# Editing a minibinder against a Micromonospora PH domain-containing protein

A tryptophan sits on a helix of the target, a PH domain-containing protein from Micromonospora. The site around it includes a methionine, a strand available for backbone pairing and several arginines.

Target sequence: MASTALTADHLHIRFTAGERMWIRREHLTVPLTAVRDATAVTEPLRLARGARSGLAVSGFVKIGTWGVLGGPRQLVSARAGQPGLHLTVDRAVTGYDEILLSDPTAPTVADAIRHATRSRP

Starting minibinder, 94 residues: EKFKLLSEKEIEKAASEMYEEAKEYLIKENKPIEFSFPDDKGGFLSVKLKASKDPEKYDKAADKIYEEYTKLFDDPETKQQVLFAYYFLKAFRQ

Folding the sequences together gives this model.
């Protein structure tokens, strides 16, 4: 499952070996200035929409990129039965419009991101 | 950014771990499994399989994916994804 590390200026996202093959990244570093919104969601799988490049087991796991033929471009590493992070981000900076990650600590991480971004210029 | 290619042993391990996470759900829910690979023309090739209790269905699908789809792609990253799909479907034999 993907992991996050929040610093003063960046959110670092790291992927497992299986996830890296489908996302085609070992990690993604998101400057907090590129984060427009961060929320915790109970069913992150439901927010992945559109055509995809990746792996999908319906109702259980989605890993890869959604929105590849139109709509919001989403980075997805999501599993059933866990809360997740839903980030809205600057596409020009990150390559994605949204990031969806399953994370058992999502409410704490989302709150920390929101707190860290509220006073940015 | 440079993506590190995985060895075949590493790919097999990753696919088997994903299967082990999903197997109880797949047995109960009769839900499709989908692999979608980028092609070399800006589109995507998709393989979609319903869940089944017959492991031979997955064994045959894995062989077909490996034999047919590895010849269609020159991109090593896409070949790794195809190999992942092969090992994931072979894991149903267990």
């Amino acid at each position: 499952m993907a992991s996050t590390a929040l610093t003063a200026d960046h959110l670092h996202i790291r992927f497992t070996a299986g996830e890296r093959m489908w996302i085609r990244r070992e990690h993604l570093t998101v400057p907090l200035t590129a984060v427009r919104d961060a929320t915790a969601v109970t069913e992150p799988l439901r927010l992945a929409r559109g055509a995809r490049s990746g792996l999908a087991v319906s109702g259980f796991v989605k890993i890869g990129t959604w929105g590849v033929l139109g709509g919001p471009r989403q980075l997805v590493s999501a599993r059933a039965g866990q809360p997740g992070l839903h980030l809205t981000v600057d596409r020009a900076v990150t390559g994605y419009d949204e990031i969806l990650l399953s994370d058992p600590t999502a409410p704490t991480v989302a709150d920390a991101i929101r707190h860290a971004t509220r006073s940015r210029p | 950014e440079k993506f590190k290619l995985l060895s075949e042993k590493e790919i097999e391990k990753a696919a088997s771990e994903m299967y082990e996470e999903a197997k109880e759900y797949l047995i109960k829910e009769n839900k499709p499994i989908e692999f979608s690979f980028p092609d070399d023309k800006g589109g995507f090739l998709s393989v979609k399989l319903k869940a089944s209790k017959d492991p031979e269905k997955y064994d045959k699908a894995a062989d077909k994916i490996y034999e047919e789809y590895t010849k269609l792609f020159d991109d090593p990253e896409t070949k790794q994804q195809v190999l992942f799909a092969y090992y994931f479907l072979k894991a149903f034999r267990q």

All structures and binding changes here are computational predictions, not experimental observations. Each variant is made from, and compared with, the best design so far, called the baseline.

## L26M and E77K

What happens when the binder's first helix takes L26M and its third takes E77K?

Prediction: The variant ranks about level with the baseline, and neither edit is kept. Methionine rests against target V57 as leucine did. Lysine replaces a salt bridge to target R24 with a nearby like charge, while binder Y25 loses its hydrogen bond to the target's S58 backbone.

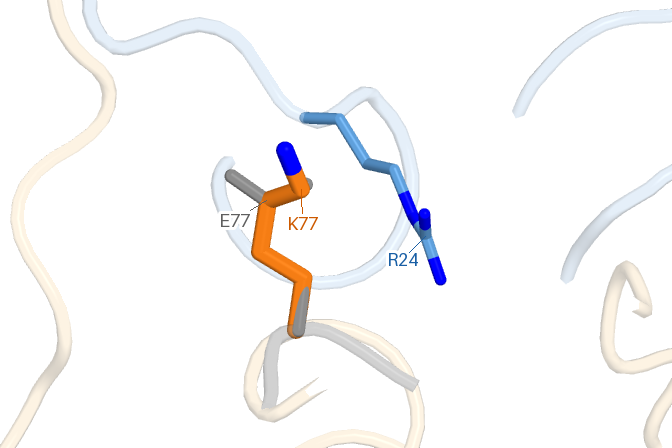
E77K beside target R24, with the old side chain gray, the new one orange and target residues blue. These views use one predicted model apiece and draw its polar contacts as dashes; a bond that most other predictions lack is treated as absent in the text.

## E77K

How does E77K fare alone?

Prediction: It is predicted to improve binding and enters the baseline. The salt bridge goes, but lysine's long side chain still lies against target R24, and binder F3 gains contact with target R25. These contacts do not fully explain the gain, though the comparison suggests that L26M offset it earlier.

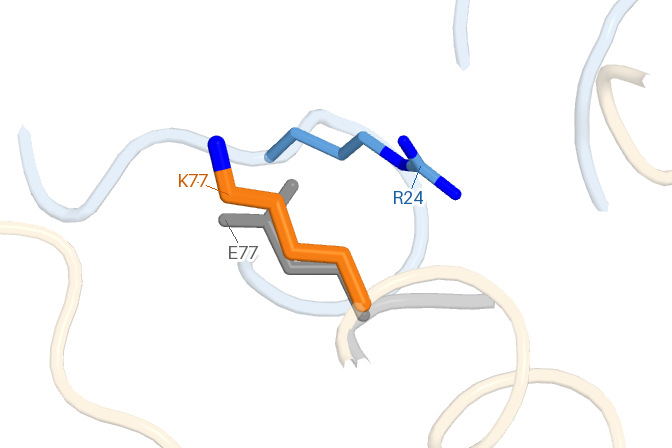
E77K near target R24.

## P38L

What does P38L do in the binder's first strand?

Prediction: The modelled interaction gets weaker, so proline stays. Its packing against target R24 gives way to a backbone hydrogen bond, while binder Q81 loses its hydrogen bond to R24 and binder F44 leaves target V68. Proline's rigidity may help position these other contacts.

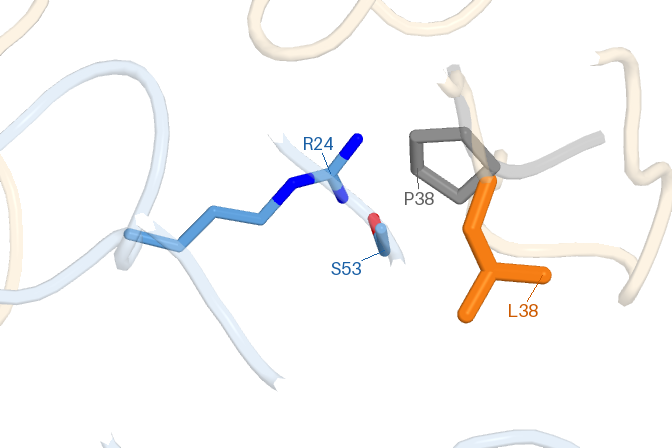
P38L with target R24 and S53.

## P32I and S36V

How does the same strand respond to P32I with S36V?

Prediction: The variant ranks higher and becomes the baseline. Isoleucine keeps the backbone pairing with target S58 and adds a hydrogen bond there. Valine gives up serine's bond to the target's R52 backbone, but still contacts R52 and S53 and pairs with G54. Both new residues branch at the beta carbon, which favors strands, so either may steady the pairing.

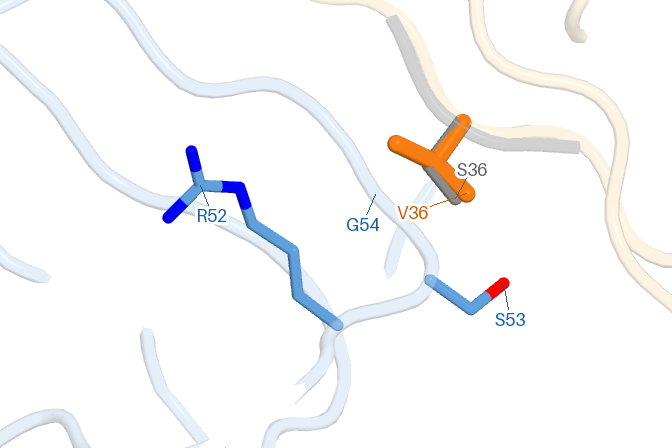
S36V with target R52, S53 and G54.

## F3L

What follows from F3L in the binder's opening loop?

Prediction: The ranking hardly moves, and the edit is set aside. Leucine covers target R20, R24 and R25 as phenylalanine did and reaches E26, while binder K77 loses contact with R24. An aromatic ring seems unnecessary here.

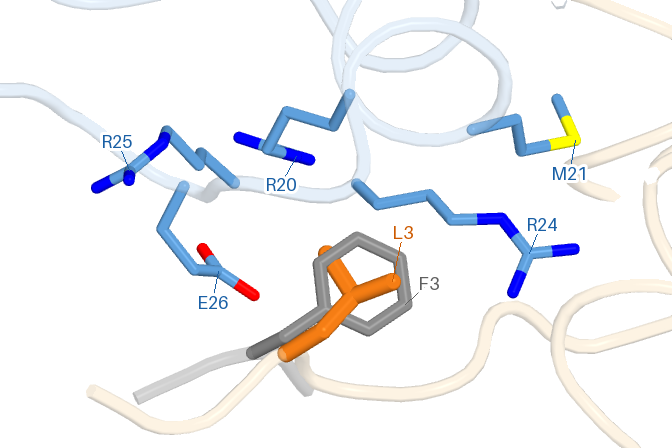
F3L with target R20, M21, R24, R25 and E26.

## F35Y

What is the effect of F35Y, which adds a hydroxyl to the binder's first strand?

Prediction: It is predicted to impair binding and is dropped. Both rings lie against target W22 and L55, so the contacts alone do not explain the loss. The hydroxyl may be costly to accommodate among these hydrophobic neighbors.

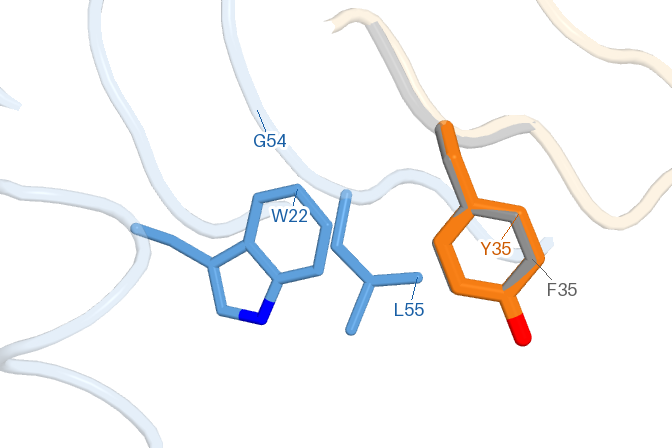
F35Y with target W22, G54 and L55.

## K31N and F44K

What comes of K31N and F44K, one in each binder strand?

Prediction: The pair ranks lower and is discarded. Asparagine trades packing on target S58 for a hydrogen bond to its backbone. F44 lay across target S53, V68 and L69, whereas lysine only grazes R52 and L69. Losing that hydrophobic cover is a plausible cause, though the edits are not separated.

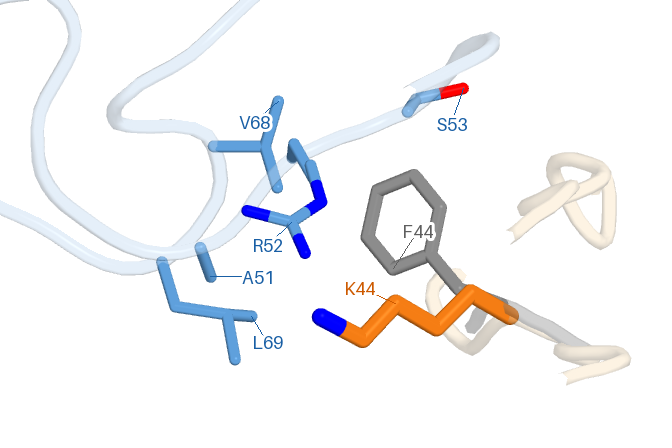
F44K with target R52, S53, V68 and L69.

## A22V, E34Q and D75N

How does the binder fare with A22V, E34Q and D75N together?

Prediction: Modelled binding is essentially unchanged, and the baseline stands. Valine keeps alanine's contact with target F60. Glutamine turns the salt bridge with target R52 into a hydrogen bond, and asparagine gives up the one with target R24. These bridges may contribute little, or another change may compensate.

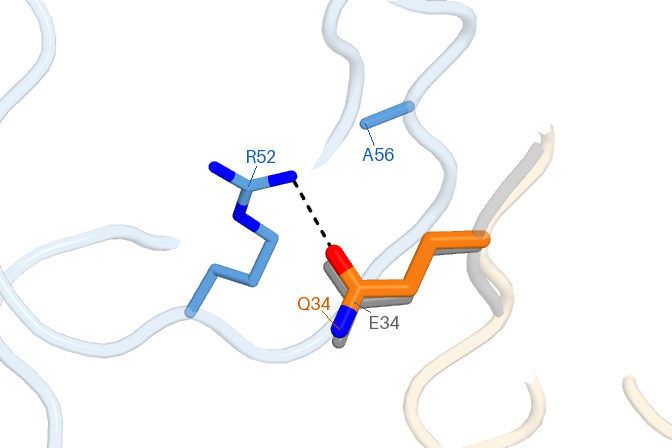
E34Q with target R52 and A56.

## F3L, L6M and Q80M

What happens when F3L and L6M in the opening loop join Q80M in the third helix?

Prediction: The modelled interaction gets stronger, and all three edits carry forward. Binder L3 keeps the contacts with target R20, R24 and R25. Binder M6 retains target A17 and M21 and also reaches R20, while binder M80 makes less contact with M21 than glutamine did. Since F3L alone was neutral, the gain probably involves one or both methionines.

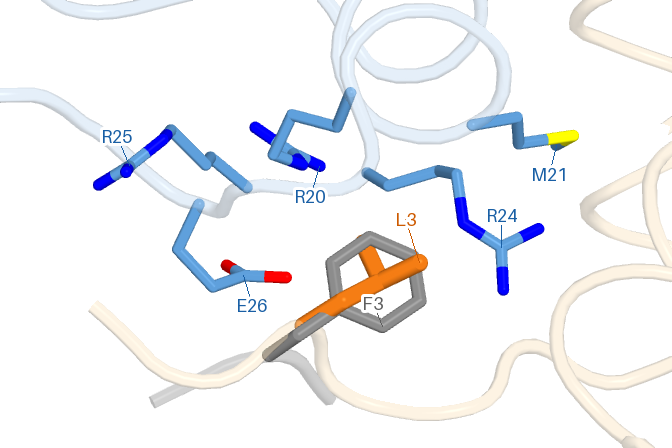
F3L with target R20, M21, R24, R25 and E26.

## Y25N

What does Y25N do in the binder's first helix?

Prediction: The variant ranks about the same, and tyrosine stays. Its ring lies against target F60, which the shorter asparagine scarcely reaches. That contact appears to add little in this baseline.

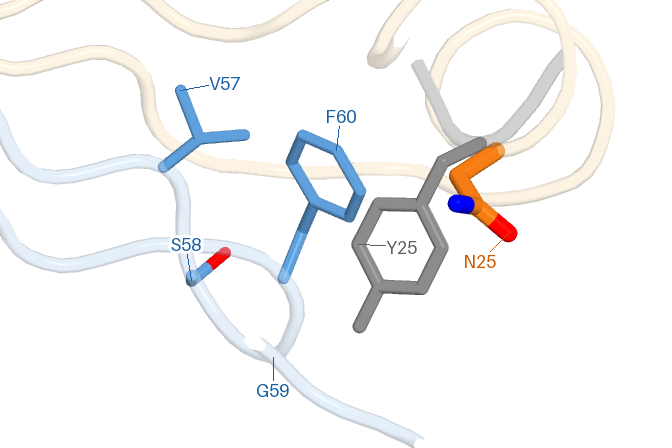
Y25N with target V57, S58, G59 and F60.

## N30Q and T78F

How does N30Q in the first strand combine with T78F in the third helix?

Prediction: Together they are predicted to impair binding, and neither is kept. Binder position 30 only brushes target S58 either way. Phenylalanine cannot make threonine's hydrogen bond to target R24 and hardly meets it. Binder E21 and F44 also lose contact with target F60 and L69, respectively, so the cost may be spread around.

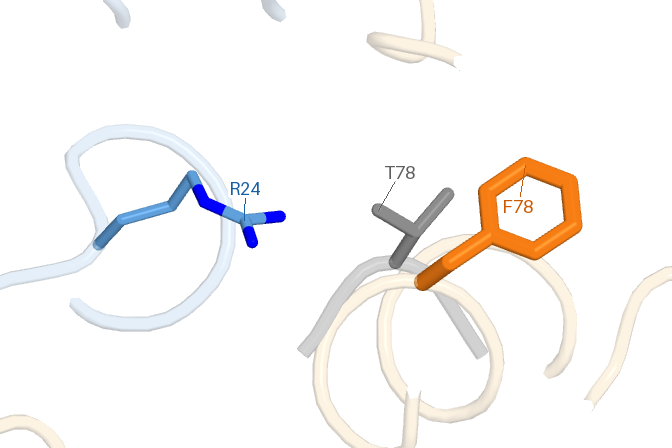
T78F near target R24.

## E1D and I32M

What follows from E1D at the binder's tip and I32M in its first strand?

Prediction: The ranking holds steady, so the baseline remains. Aspartate preserves the salt bridge with target R25 and adds a backbone hydrogen bond to H27. Methionine keeps isoleucine's bonds to target S58. Those use the binder's backbone, which may explain why an unbranched side chain also serves.

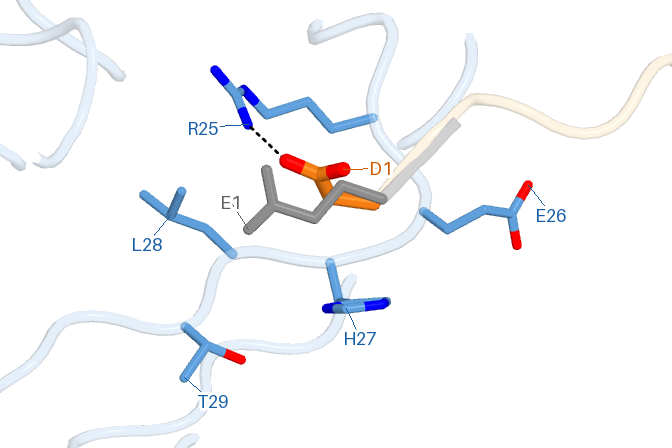
E1D with target R25, E26 and H27.

## A22E and F44Q

What happens with A22E in the first helix and F44Q in the second strand?

Prediction: The modelled interaction weakens, and both edits are dropped. Glutamate gains a salt bridge with target R79 but loses alanine's contact with F60. Glutamine bonds to the target's R52 backbone but abandons S53, V68 and L69. The new polar contacts apparently do not repay the lost packing, though neither edit can be blamed alone.

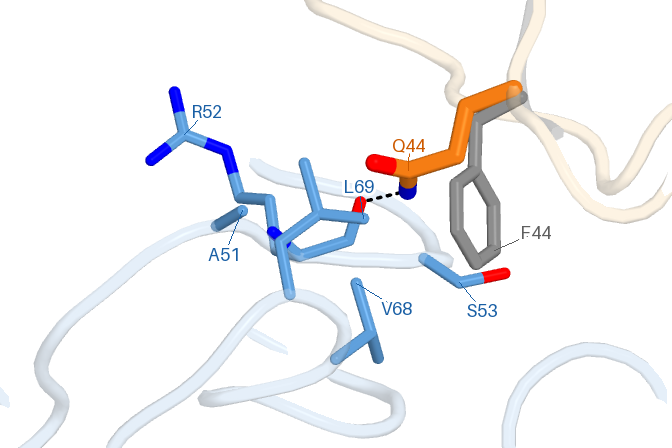
F44Q with target R52, S53, V68 and L69.

## L45V and A51S

What do L45V and A51S do in the binder's second strand?

Prediction: They are predicted to improve binding and join the baseline. Neither position touches the target consistently, before or after. Elsewhere, binder M18 gains target L55 and binder Y25 gains target V57, while binder E21 leaves target F60. The effect is probably indirect, perhaps a shift in how the first helix sits.

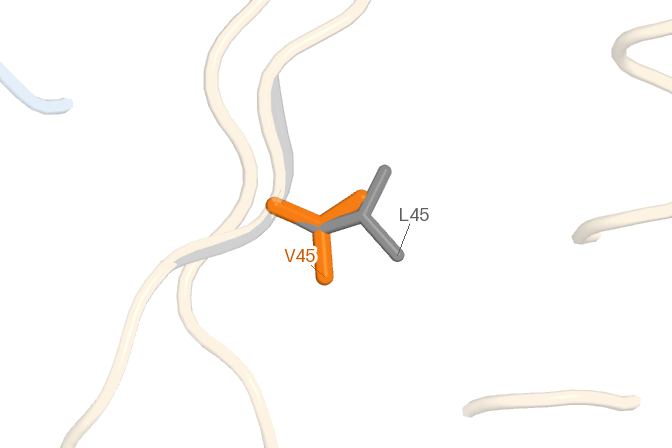
L45V, with no target residue close enough to be drawn.

## F35L

How does the first strand take F35L?

Prediction: The variant ranks lower, so phenylalanine remains. Leucine still touches target W22 and L55, but binder M18 loses its contact with L55. Taken with the tyrosine result, this suggests that the spot favors a full aromatic ring without a polar tip.

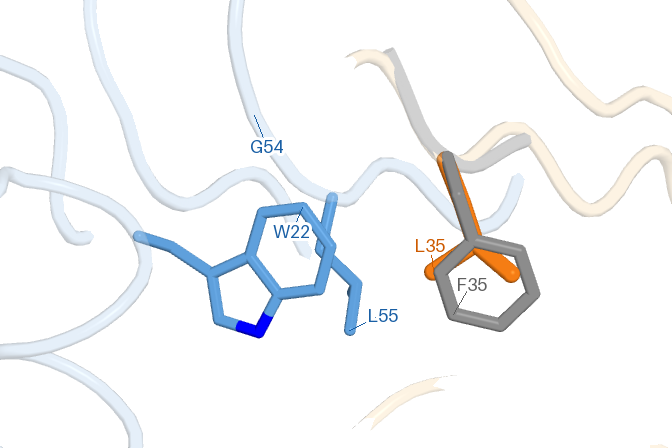
F35L with target W22, G54 and L55.

## F44L

What does F44L do in the second strand?

Prediction: The modelled interaction is about as strong as before, and the edit is not adopted. Leucine loses target S53 but still covers V68 and L69. Set beside the lysine and glutamine variants, this suggests that hydrophobic character matters more here than a ring.

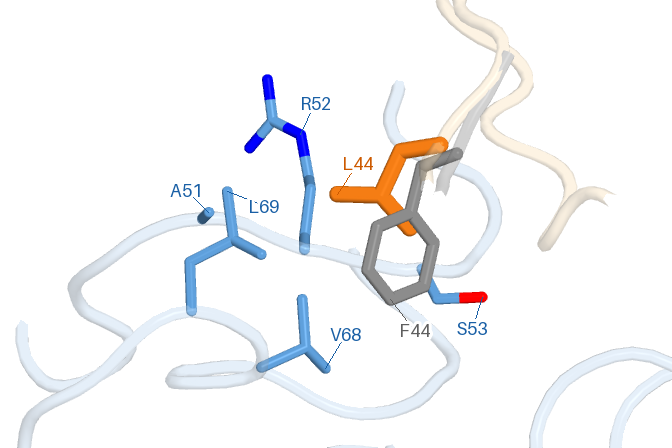
F44L with target S53, V68 and L69.

## L26A and F35Y

What comes of pairing L26A in the first helix with F35Y?

Prediction: The variant ranks far lower and is discarded. Alanine no longer holds contact with target V57. Tyrosine still meets target W22 and L55, while binder M18 shifts from target L55 to I63. F35Y alone cost less on an earlier baseline, so removing leucine's bulk probably adds to the loss.

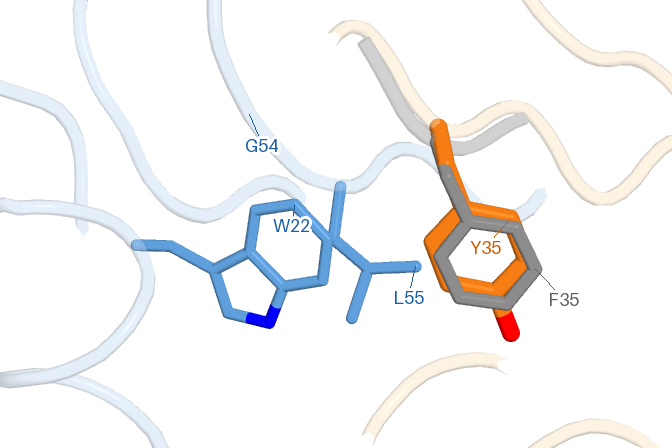
F35Y with target W22, G54 and L55.

## E1K and K77R

How does the binder fare with E1K at its tip and K77R in its third helix?

Prediction: There is no clear change in rank, and the baseline stays. Binder K1 loses the salt bridge to target R25 but keeps the backbone pairing with E26 and the contact with H27. Binder R77 only skims target R24. Neither the lost bridge nor the lost packing seems decisive.

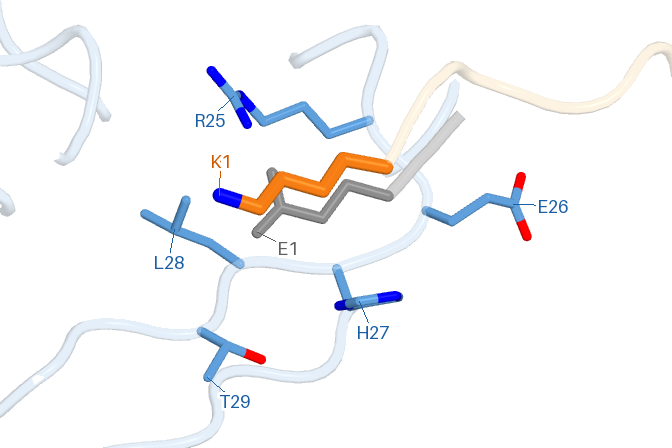
E1K with target R25, E26 and H27.

## A14I, L26F and K77D

What happens when A14I and L26F in the first helix accompany K77D in the third?

Prediction: The modelled interaction gets much weaker, and none of the edits is kept. Isoleucine and phenylalanine retain the contacts with target A17 and V57, respectively, while aspartate hardly reaches target R24. Binder E1, M6 and Y25 lose contacts with target E26, R20 and V57, respectively. The added bulk may displace the helix, but no single edit is isolated.

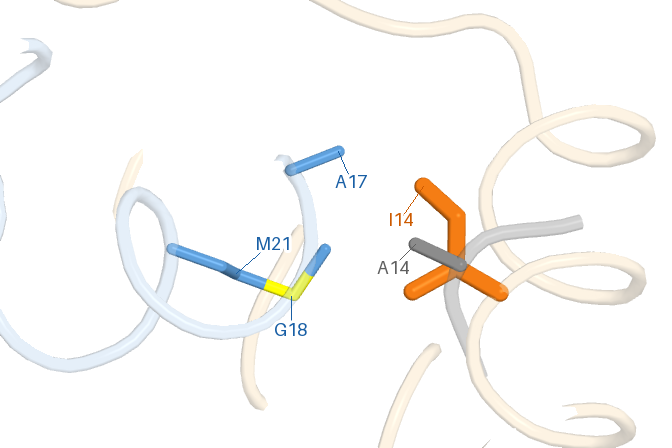
A14I with target A17, G18 and M21.

## The resulting design

The best design carries F3L, L6M, P32I, S36V, L45V, A51S, E77K and Q80M. It ranks far higher than the start, and its interface is predicted with confidence.

Final sequence: EKLKLMSEKEIEKAASEMYEEAKEYLIKENKIIEFVFPDDKGGFVSVKLKSSKDPEKYDKAADKIYEEYTKLFDDPKTKMQVLFAYYFLKAFRQ

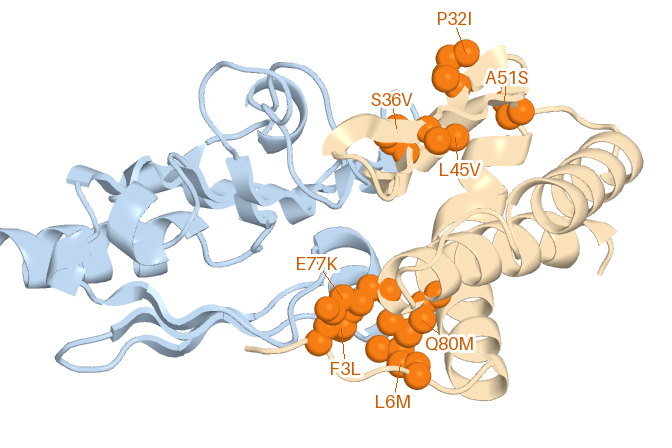
The whole final complex, with the target pale blue, the binder pale orange and side chains that differ from the start as orange spheres.

## What this target wants from a binder

The predictions favor hydrophobic cover around target W22, supplied by binder F35, F37 and F84, with binder M6 and I11 against target M21. Binder position 35 does best as phenylalanine, since tyrosine and leucine both rank lower.

They also favor a strand that pairs binder positions 32, 34 and 36 with target S58, A56 and G54, with isoleucine at 32 and valine at 36 a good combination and proline kept at 38. Binder position 44 suits phenylalanine or leucine over target V68 and L69. Leucine looks safest at binder position 26 against target V57, although its replacements all came with other edits.

Near target R24, the favored arrangement has binder T78 and Q81 making hydrogen bonds and K77 lying alongside. Salt bridges to the target's arginines appear negotiable. The predictions argue against trading hydrophobic packing for polar contacts, and against either shrinking or enlarging binder L26.